Nanobody substitutions against a bacterial nucleotidyltransferase domain-containing protein

The target was a nucleotidyltransferase domain-containing protein from bacteria: MVDATVMSAIRAYLDQVREAGIHVSRAVLFGSHARGQGGPDSDIDLVVIAPEFDPRPDRELVRRLWRVRATSDSRIEPIAAGVRQWEREDGSALLELARREGVEVG

The starting nanobody, numbered sequentially rather than by an antibody scheme, was: QVQLQESGGGLVQPGGSLRLSCAASGSIDPKTLLGWYRQAPGKQRELVAAILDPDLIAYADSVKGRFTISRDNAKNTVYLQMNSLKPEDTAVYYCTAFDLRDQEDYWGQGTQVTVSS

Backbone model:
């Protein structure tokens, strides 16, 4: 369902995030690529789940995701989420959408 | 940078309908999640509905099938159509916008919805 080149870009990005010191435990793709409707210029909307983002993402850690994106794939739109934050039933609207509509990818 | 203003709240009998509107001022990035939360007295705020685009919508289980969220990007407006209203829907309803890039929430002032005989 998800394009193989998109999956490859995501995996490379997550590897670089891990090299930057963030212990990614899970990642969830949502948006047009998760629906099989993405084109070559479509954003790759990606929730990056790691314990360093609990209880909520620190501004510097969010900026680190964007710095890694700058040397990886510019289509990636990363969103930081904590492990416990991801598992909460009363989480943010965005995380609820990602849970309902997303595809786990890492 | 985004200002949100709700309207359409009020008093309605059980089984009735209301339509909430939320107008956003300023520029709204297309990658902005718009939504509605509610808070009843003595309860925690809860998600009611959220929309990113027509195919990416979430509803709380308690309102699914009764409430419909939509957005009009030309008017920078999000709507919540509330049908088959029940007393437990009584709450202050808040319009929200979430910017995916900076992960910041923006909130309106809230509009009261009261469902009572």
């Amino acid at each position: 369902m998800v394009d193989a080149t998109v999956m490859s870009a995501i995996r490379a990005y997550l590897d670089q995030v891990r090299e930057a010191g963030i212990h990614v435990s899970r990642a969830v793709l949502f948006g047009s690529h998760a629906r099989g409707q993405g084109g070559p210029d479509s954003d790759i909307d990606l929730v990056v789940i790691a314990p360093e983002f609990d209880p909520r993402p620190d501004r510097e850690l969010v900026r680190r995701l964007w710095r890694v994106r700058a040397t990886s794939d510019s289509r990636i739109e990363p969103i930081a989420a904590g492990v416990r934050q991801w598992e909460r039933e009363d989480g943010s609207a965005l995380l609820e959408l990602a849970r309902r509509e997303g595809v786990e990818v890492g | 940078q985004v200002q949100l203003q709700e309207s359409g709240g009020g008093l309605v009998q059980p089984g009735g309908s209301l339509r909430l509107s939320c107008a956003a001022s300023g520029s709204i990035d297309p990658k902005t999640l718009l939504g509605w939360y509610r808070q009843a007295p003595g309860k925690q705020r809860e998600l009611v509905a959220a929309i990113l685009d027509p195919d990416l919508i979430a509803y709380a289980d308690s309102v699914k099938g009764r409430f419909t969220i939509s957005r009009d990007n030309a008017k920078n407006t999000v709507y919540l159509q509330m049908n088959s209203l029940k007393p437990e829907d009584t709450a202050v309803y808040y319009c929200t916008a979430f910017d995916l890039r900076d992960q910041e929430d923006y909130w309106g002032q809230g509009t009261q919805v009261t469902v009572s005989s």

All structures and binding outcomes here were predicted by computation, and none was measured.

Following K31R, L33F and L56I, the target was predicted to be bound about as well as by the starting design, which remained the incumbent. In CDR1, Arg31 kept the lysine's salt bridges to target Asp43 and Asp45, while Phe33 stayed on target Leu94 and traded Ala93 for Phe30 and Leu97. In CDR2, Ile56 still lay against target Gly31 and Leu97 but exchanged Glu101 for Phe30. Each substitution preserved charge or hydrophobicity, although opposing effects may also have cancelled.

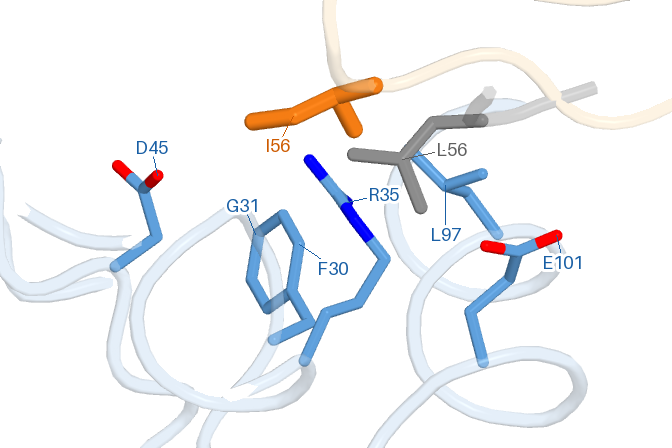
L56I near target Phe30, Gly31, Leu97 and Glu101, with the old side chain gray, the new one orange and target residues blue. These views use one predicted model apiece and draw its polar contacts as dashes; only those that persist from model to model count as bonds in the text.

The binder was changed by K31R and L56S, and predicted binding was enhanced, making this mutant the incumbent. Arg31 again paired with target Asp43 and Asp45. Ser56 gave up the leucine's contacts with target Gly31 and Glu101, stayed against Leu97 and formed a hydrogen bond to Arg35. A small polar side chain may suit this border between hydrophobic and charged surface, but neither substitution was tested alone.

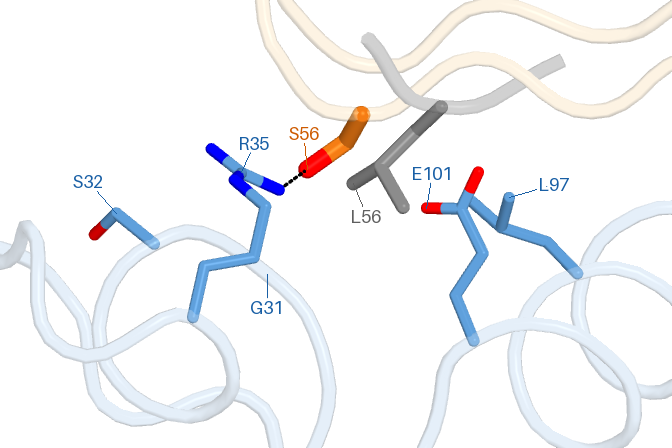
L56S with target Gly31, Arg35, Leu97 and Glu101.

With L33F alone, modeled binding weakened, and the incumbent kept Leu33. The leucine rested on target Ala93 and Leu94, and the phenylalanine touched these as well as Leu97. The contacts therefore did not explain the loss, though a rigid ring may have fitted less comfortably.

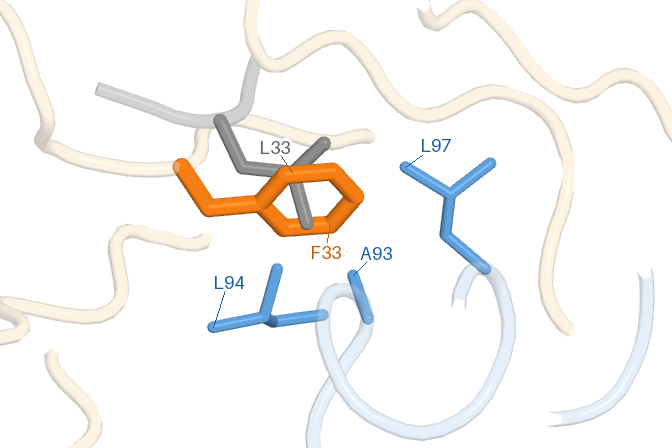
L33F beside target Ala93, Leu94 and Leu97.

For A58V, the computed binding verdict was strongly favorable, and the mutant became the incumbent. Ala58 in CDR2 had touched only target Leu97, whereas valine also reached Arg100, a turn further along the same helix. Its extra methyl groups probably filled space against the leucine and the aliphatic stem of the arginine.

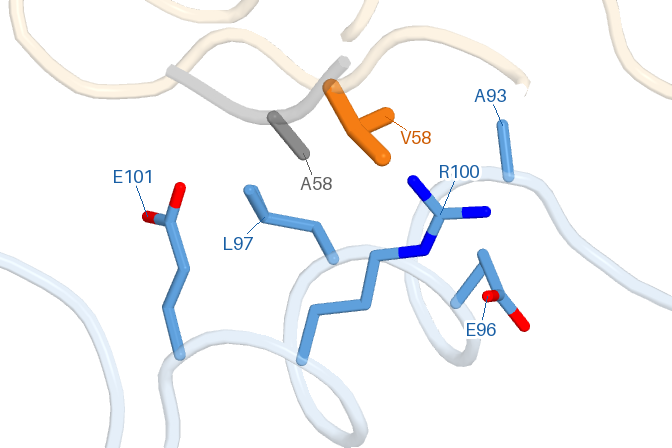
A58V with target Glu96, Leu97 and Arg100.

In the mutant carrying L33R, D55S and E104K, predicted recognition of the target was far poorer than in the incumbent, and the set was dropped. The binder shifted: Arg33 took over target Asp43 and Asp45, while Arg31 lost them and ended up near the like charge of target Arg69. In CDR2, Ser55 bonded to target Ser42 in place of a backbone hydrogen bond to Arg35. The charge reversal at CDR3 position 104 removed a salt bridge to target Arg59, and framework Tyr37 lost its hydrogen bond to target Gly91. Competition between the binder's arginines may have contributed, but no substitution could be blamed individually.

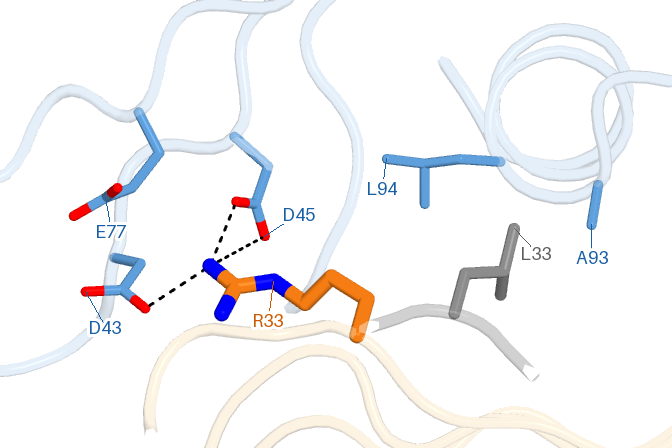
L33R with target Asp43, Asp45, Ala93 and Leu94.

Following R31Y, the target was expected to be bound less well than by the incumbent, so Arg31 stayed. Tyrosine lay against target Trp66 and Glu77 and hydrogen-bonded to Arg69, but the salt bridges to Asp43 and Asp45 were gone. CDR3 picked up some contacts, while binder Leu33, Ser56 and Leu100 lost theirs with target Ala93, Arg35 and Ile79, respectively. A neutral ring was apparently a poor exchange for a positive charge beside this acidic patch.

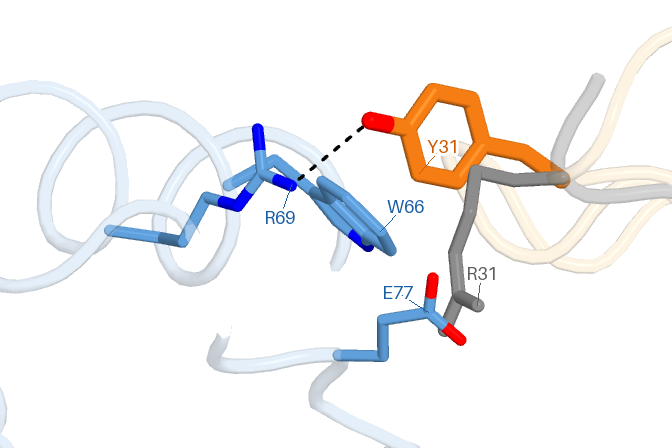
R31Y, with the old binder laid onto the new pose, near target Trp66, Arg69 and Glu77.

The binder was changed by E104D, with essentially no net effect on predicted binding, and the incumbent stood. Glu104 had formed a salt bridge with target Arg59, while the shorter aspartate found no lasting partner. This suggested that the bridge contributed little in this design.

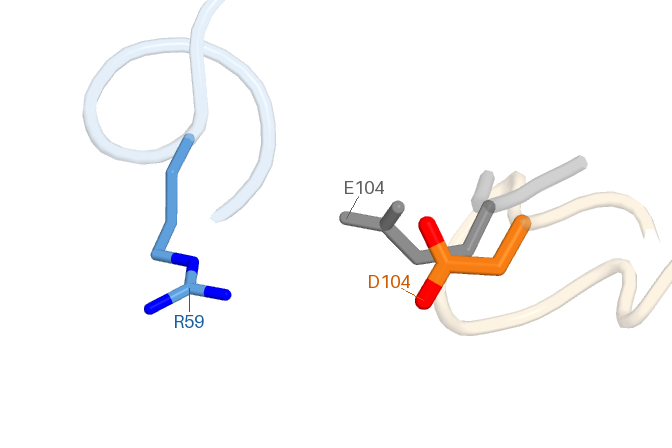
E104D and target Arg59.

With D102T, computed binding improved, and the substitution was carried forward. Asp102 in CDR3 had made no stable contact, and threonine only grazed target Val62. Elsewhere, binder Arg31 gained a salt bridge to target Glu77, and binder Ser56 settled against target Leu97. The benefit may thus have been indirect, arising from a change in loop shape or the removal of a negative charge.

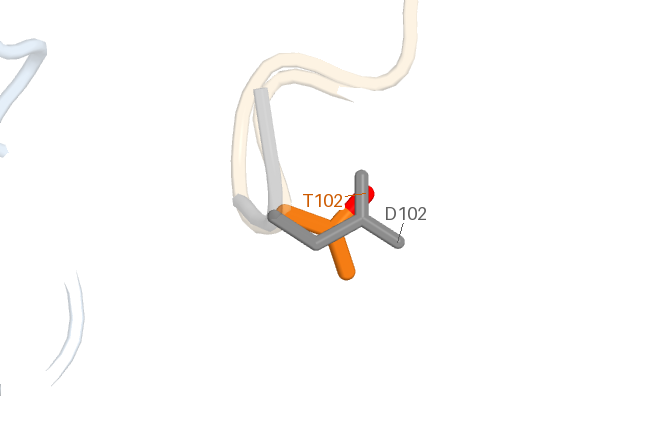
D102T, with no target residue near enough to be drawn.

For A50W, the predicted verdict on binding was strongly unfavorable, and Ala50 was retained. This CDR2 alanine had only brushed target Ala93, and the tryptophan mutant could not be placed reliably on the target. There were no new contacts to interpret, but the bulky indole probably needed more room than the interface offered.

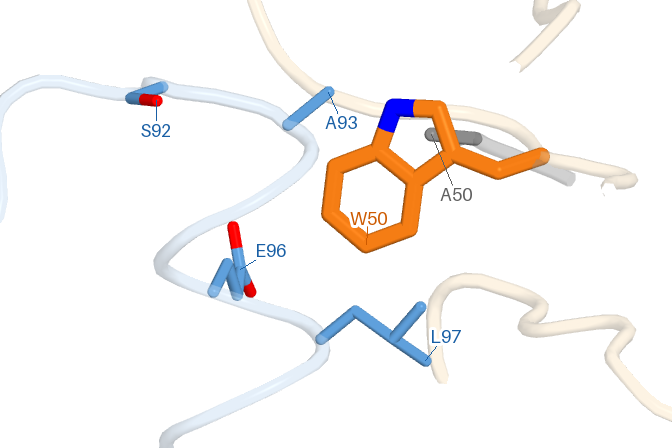
A50W with target Ser92, Ala93, Glu96 and Leu97.

In the R31N, R101A and Q103L mutant, modeled recognition was far poorer than in the incumbent, which was kept. No dependable binding arrangement emerged. In the incumbent, Arg31 had paired with target Asp43, Asp45 and Glu77. In its CDR3, Arg101 had lain on target Trp66 and paired with Glu77, while Gln103 had fitted against target Ile79 and Ala80 and hydrogen-bonded to the Ala80 backbone. Replacing these side chains together probably removed too much polar anchoring.

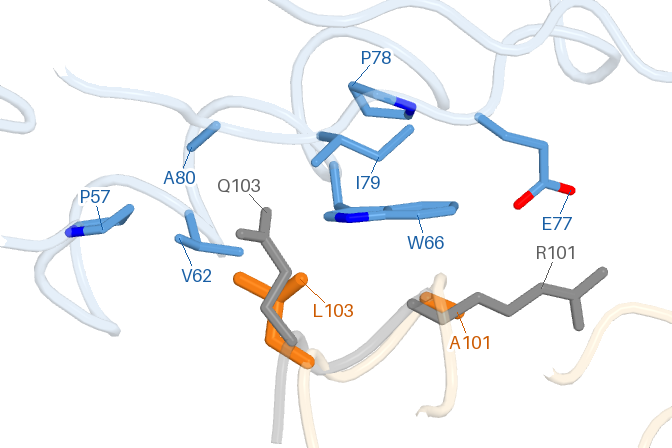
Q103L and R101A with target Trp66, Glu77, Ile79 and Ala80.

Following D29T, D55R, E104D and D105S, the target was predicted to be bound better than by the incumbent, and all four were adopted. Position 55 exchanged its backbone hydrogen bond to target Arg35 for a hydrogen bond to Gln37, despite bringing a positive charge near Arg35. Asp104 paired with target Arg59, whereas Glu104 had not done so in the incumbent. That reversed the earlier pattern and suggested a bridge sensitive to its surroundings. Binder positions 29 and 105 had no persistent contact before or after, and the source of the gain remained unresolved.

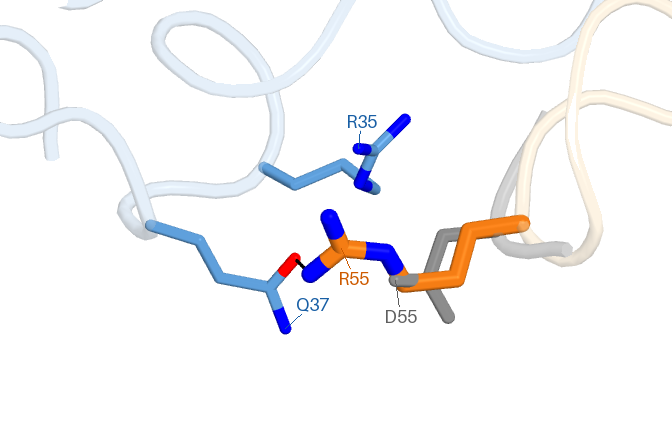
D55R beside target Arg35 and Gln37.

The binder was changed by Q103L alone, and predicted binding was severely impaired, so Gln103 stayed. Leucine lost the glutamine's fit against target Ile79 and Ala80 and its hydrogen bond to the Ala80 backbone, merely skimming Val62 instead. Binder Leu100 also left target Ile79, and binder Arg31 lost target Glu77. The amide seemed to fasten CDR3 to this target strand in a way that a similarly sized hydrocarbon could not.

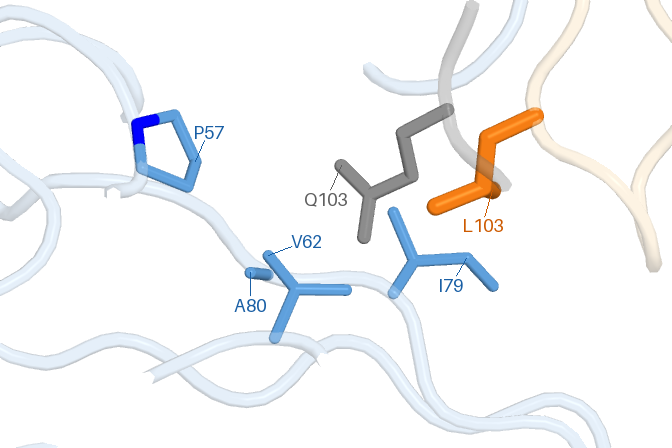
Q103L with target Pro57, Val62, Ile79 and Ala80.

With R31W, L33V and T102V, binding weakened sharply in the prediction, and none was kept. The mutant had no trustworthy placement on the target. Tryptophan removed the charge with which Arg31 had engaged target Asp45 and Glu77, Val33 shortened the side chain that had rested on target Ala93 and Leu94, and Val102 removed a hydroxyl near target Val62. The lost charge was a plausible cause given R31Y, although its share was unknown.

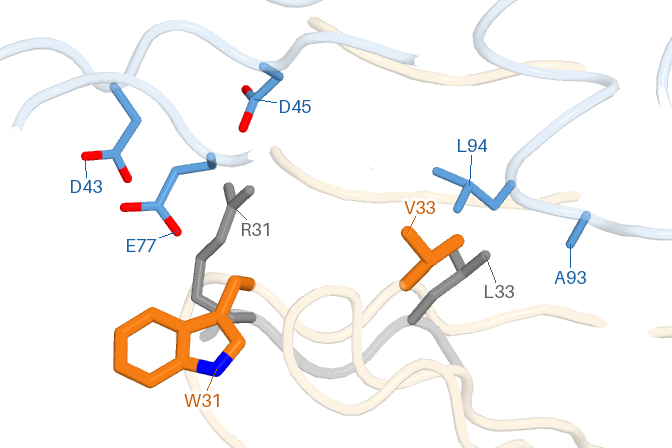
L33V and R31W with target Asp43, Asp45, Glu77, Ala93 and Leu94.

For I57L, the modeled binding verdict was neutral, and the incumbent kept Ile57. This CDR2 residue had made glancing contact with target Leu97 and Glu101, and leucine did so only with Leu97. Swapping isomers at so lightly engaged a position presumably changed little.

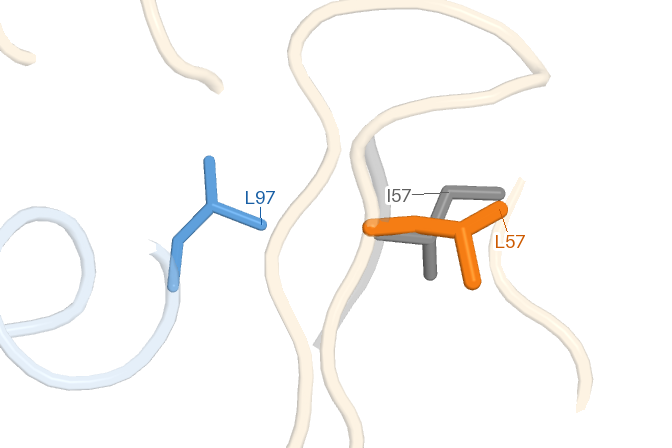
I57L near target Leu97.

In the mutant with P30R, Y59I and D99I, predicted recognition improved over the incumbent, which it replaced. Pro30 in CDR1 had lacked a regular partner, whereas Arg30 formed a salt bridge to target Asp43. In CDR2, Ile59 kept the tyrosine's hydrogen bond to target Arg100, which ran through the binder's backbone. CDR3 position 99 made no sustained contact in either form, and binder Arg101 lost its bridge to target Glu77. Extra positive charge at the acidic patch was a reasonable explanation, but P30R was not tested separately.

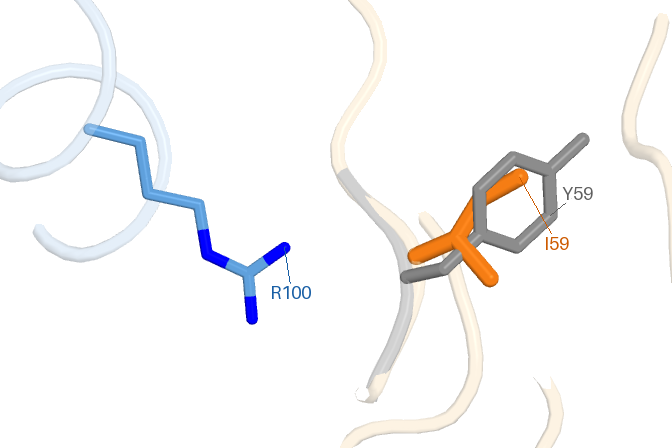
Y59I and target Arg100.

Following R31H, R55F and D104T, the target was expected to be bound more weakly than by the incumbent, and the mutant was set aside. His31 hydrogen-bonded to target Asp43 and touched Glu77, but lacked the arginine's salt bridges to these and to Asp45. Phe55 lay against target Arg35 without the bond to Gln37, and Thr104 lost target Arg59, although binder Arg101 regained target Glu77. Histidine is mostly uncharged, so the result fitted a preference for positive charge at position 31 without isolating it.

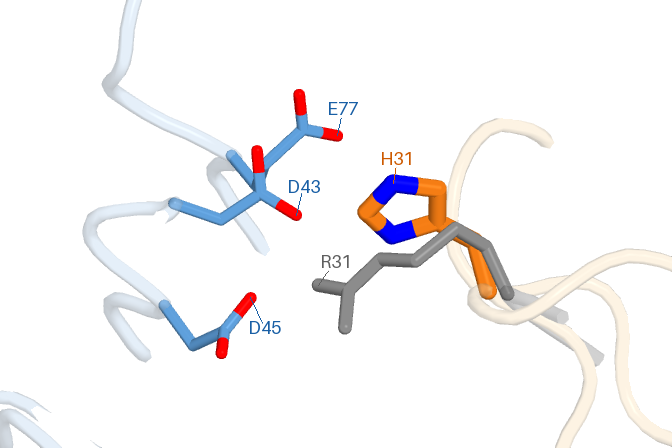
R31H with target Asp43, Asp45 and Glu77.

The best design overall carried D29T, P30R, K31R, D55R, L56S, A58V, Y59I, D99I, D102T, E104D and D105S. It was predicted to bind far better than the starting nanobody, and its interface was modeled with confidence.

Its sequence was: QVQLQESGGGLVQPGGSLRLSCAASGSITRRTLLGWYRQAPGKQRELVAAILDPRSIVIADSVKGRFTISRDNAKNTVYLQMNSLKPEDTAVYYCTAFILRTQDSYWGQGTQVTVSS

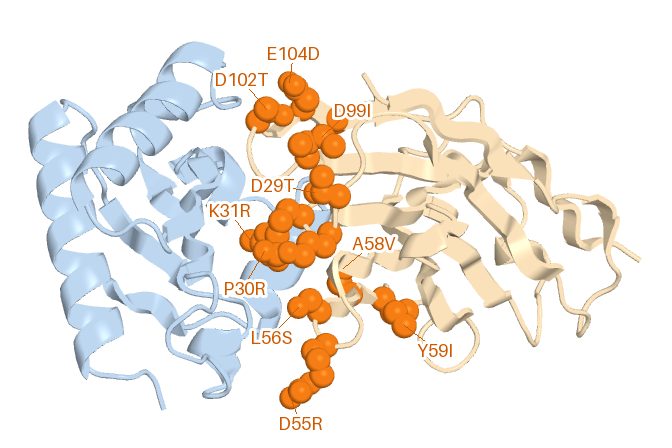
The whole final complex, with the target pale blue, the binder pale orange and side chains that differ from the start as orange spheres.

Taken together, the predictions favored long, positively charged CDR1 side chains facing target Asp43, Asp45 and Glu77, with arginine at binder position 31 and probably also at 30. They favored glutamine at binder position 103, where it could hydrogen-bond to the backbone of target Ala80. Nearby in CDR3, Leu100 covered target Ile79 and Leu94, and binder Arg101 lay on target Trp66. Threonine was preferred to aspartate at binder position 102 despite its slight contact.

Along the target helix from Ala93 to Arg100, the predictions favored moderately sized aliphatic side chains, namely binder Leu33 and especially Val58, with the small polar Ser56 reaching target Arg35 alongside. Binder Tyr37, Leu47 and Phe98 also supported this surface but were never varied. The predictions argued against neutral residues at binder position 31, leucine at 103, and added aromatic bulk at 33 or, above all, 50. Less certainly, they also disfavored an arginine at 33 that could compete for the target's acidic patch.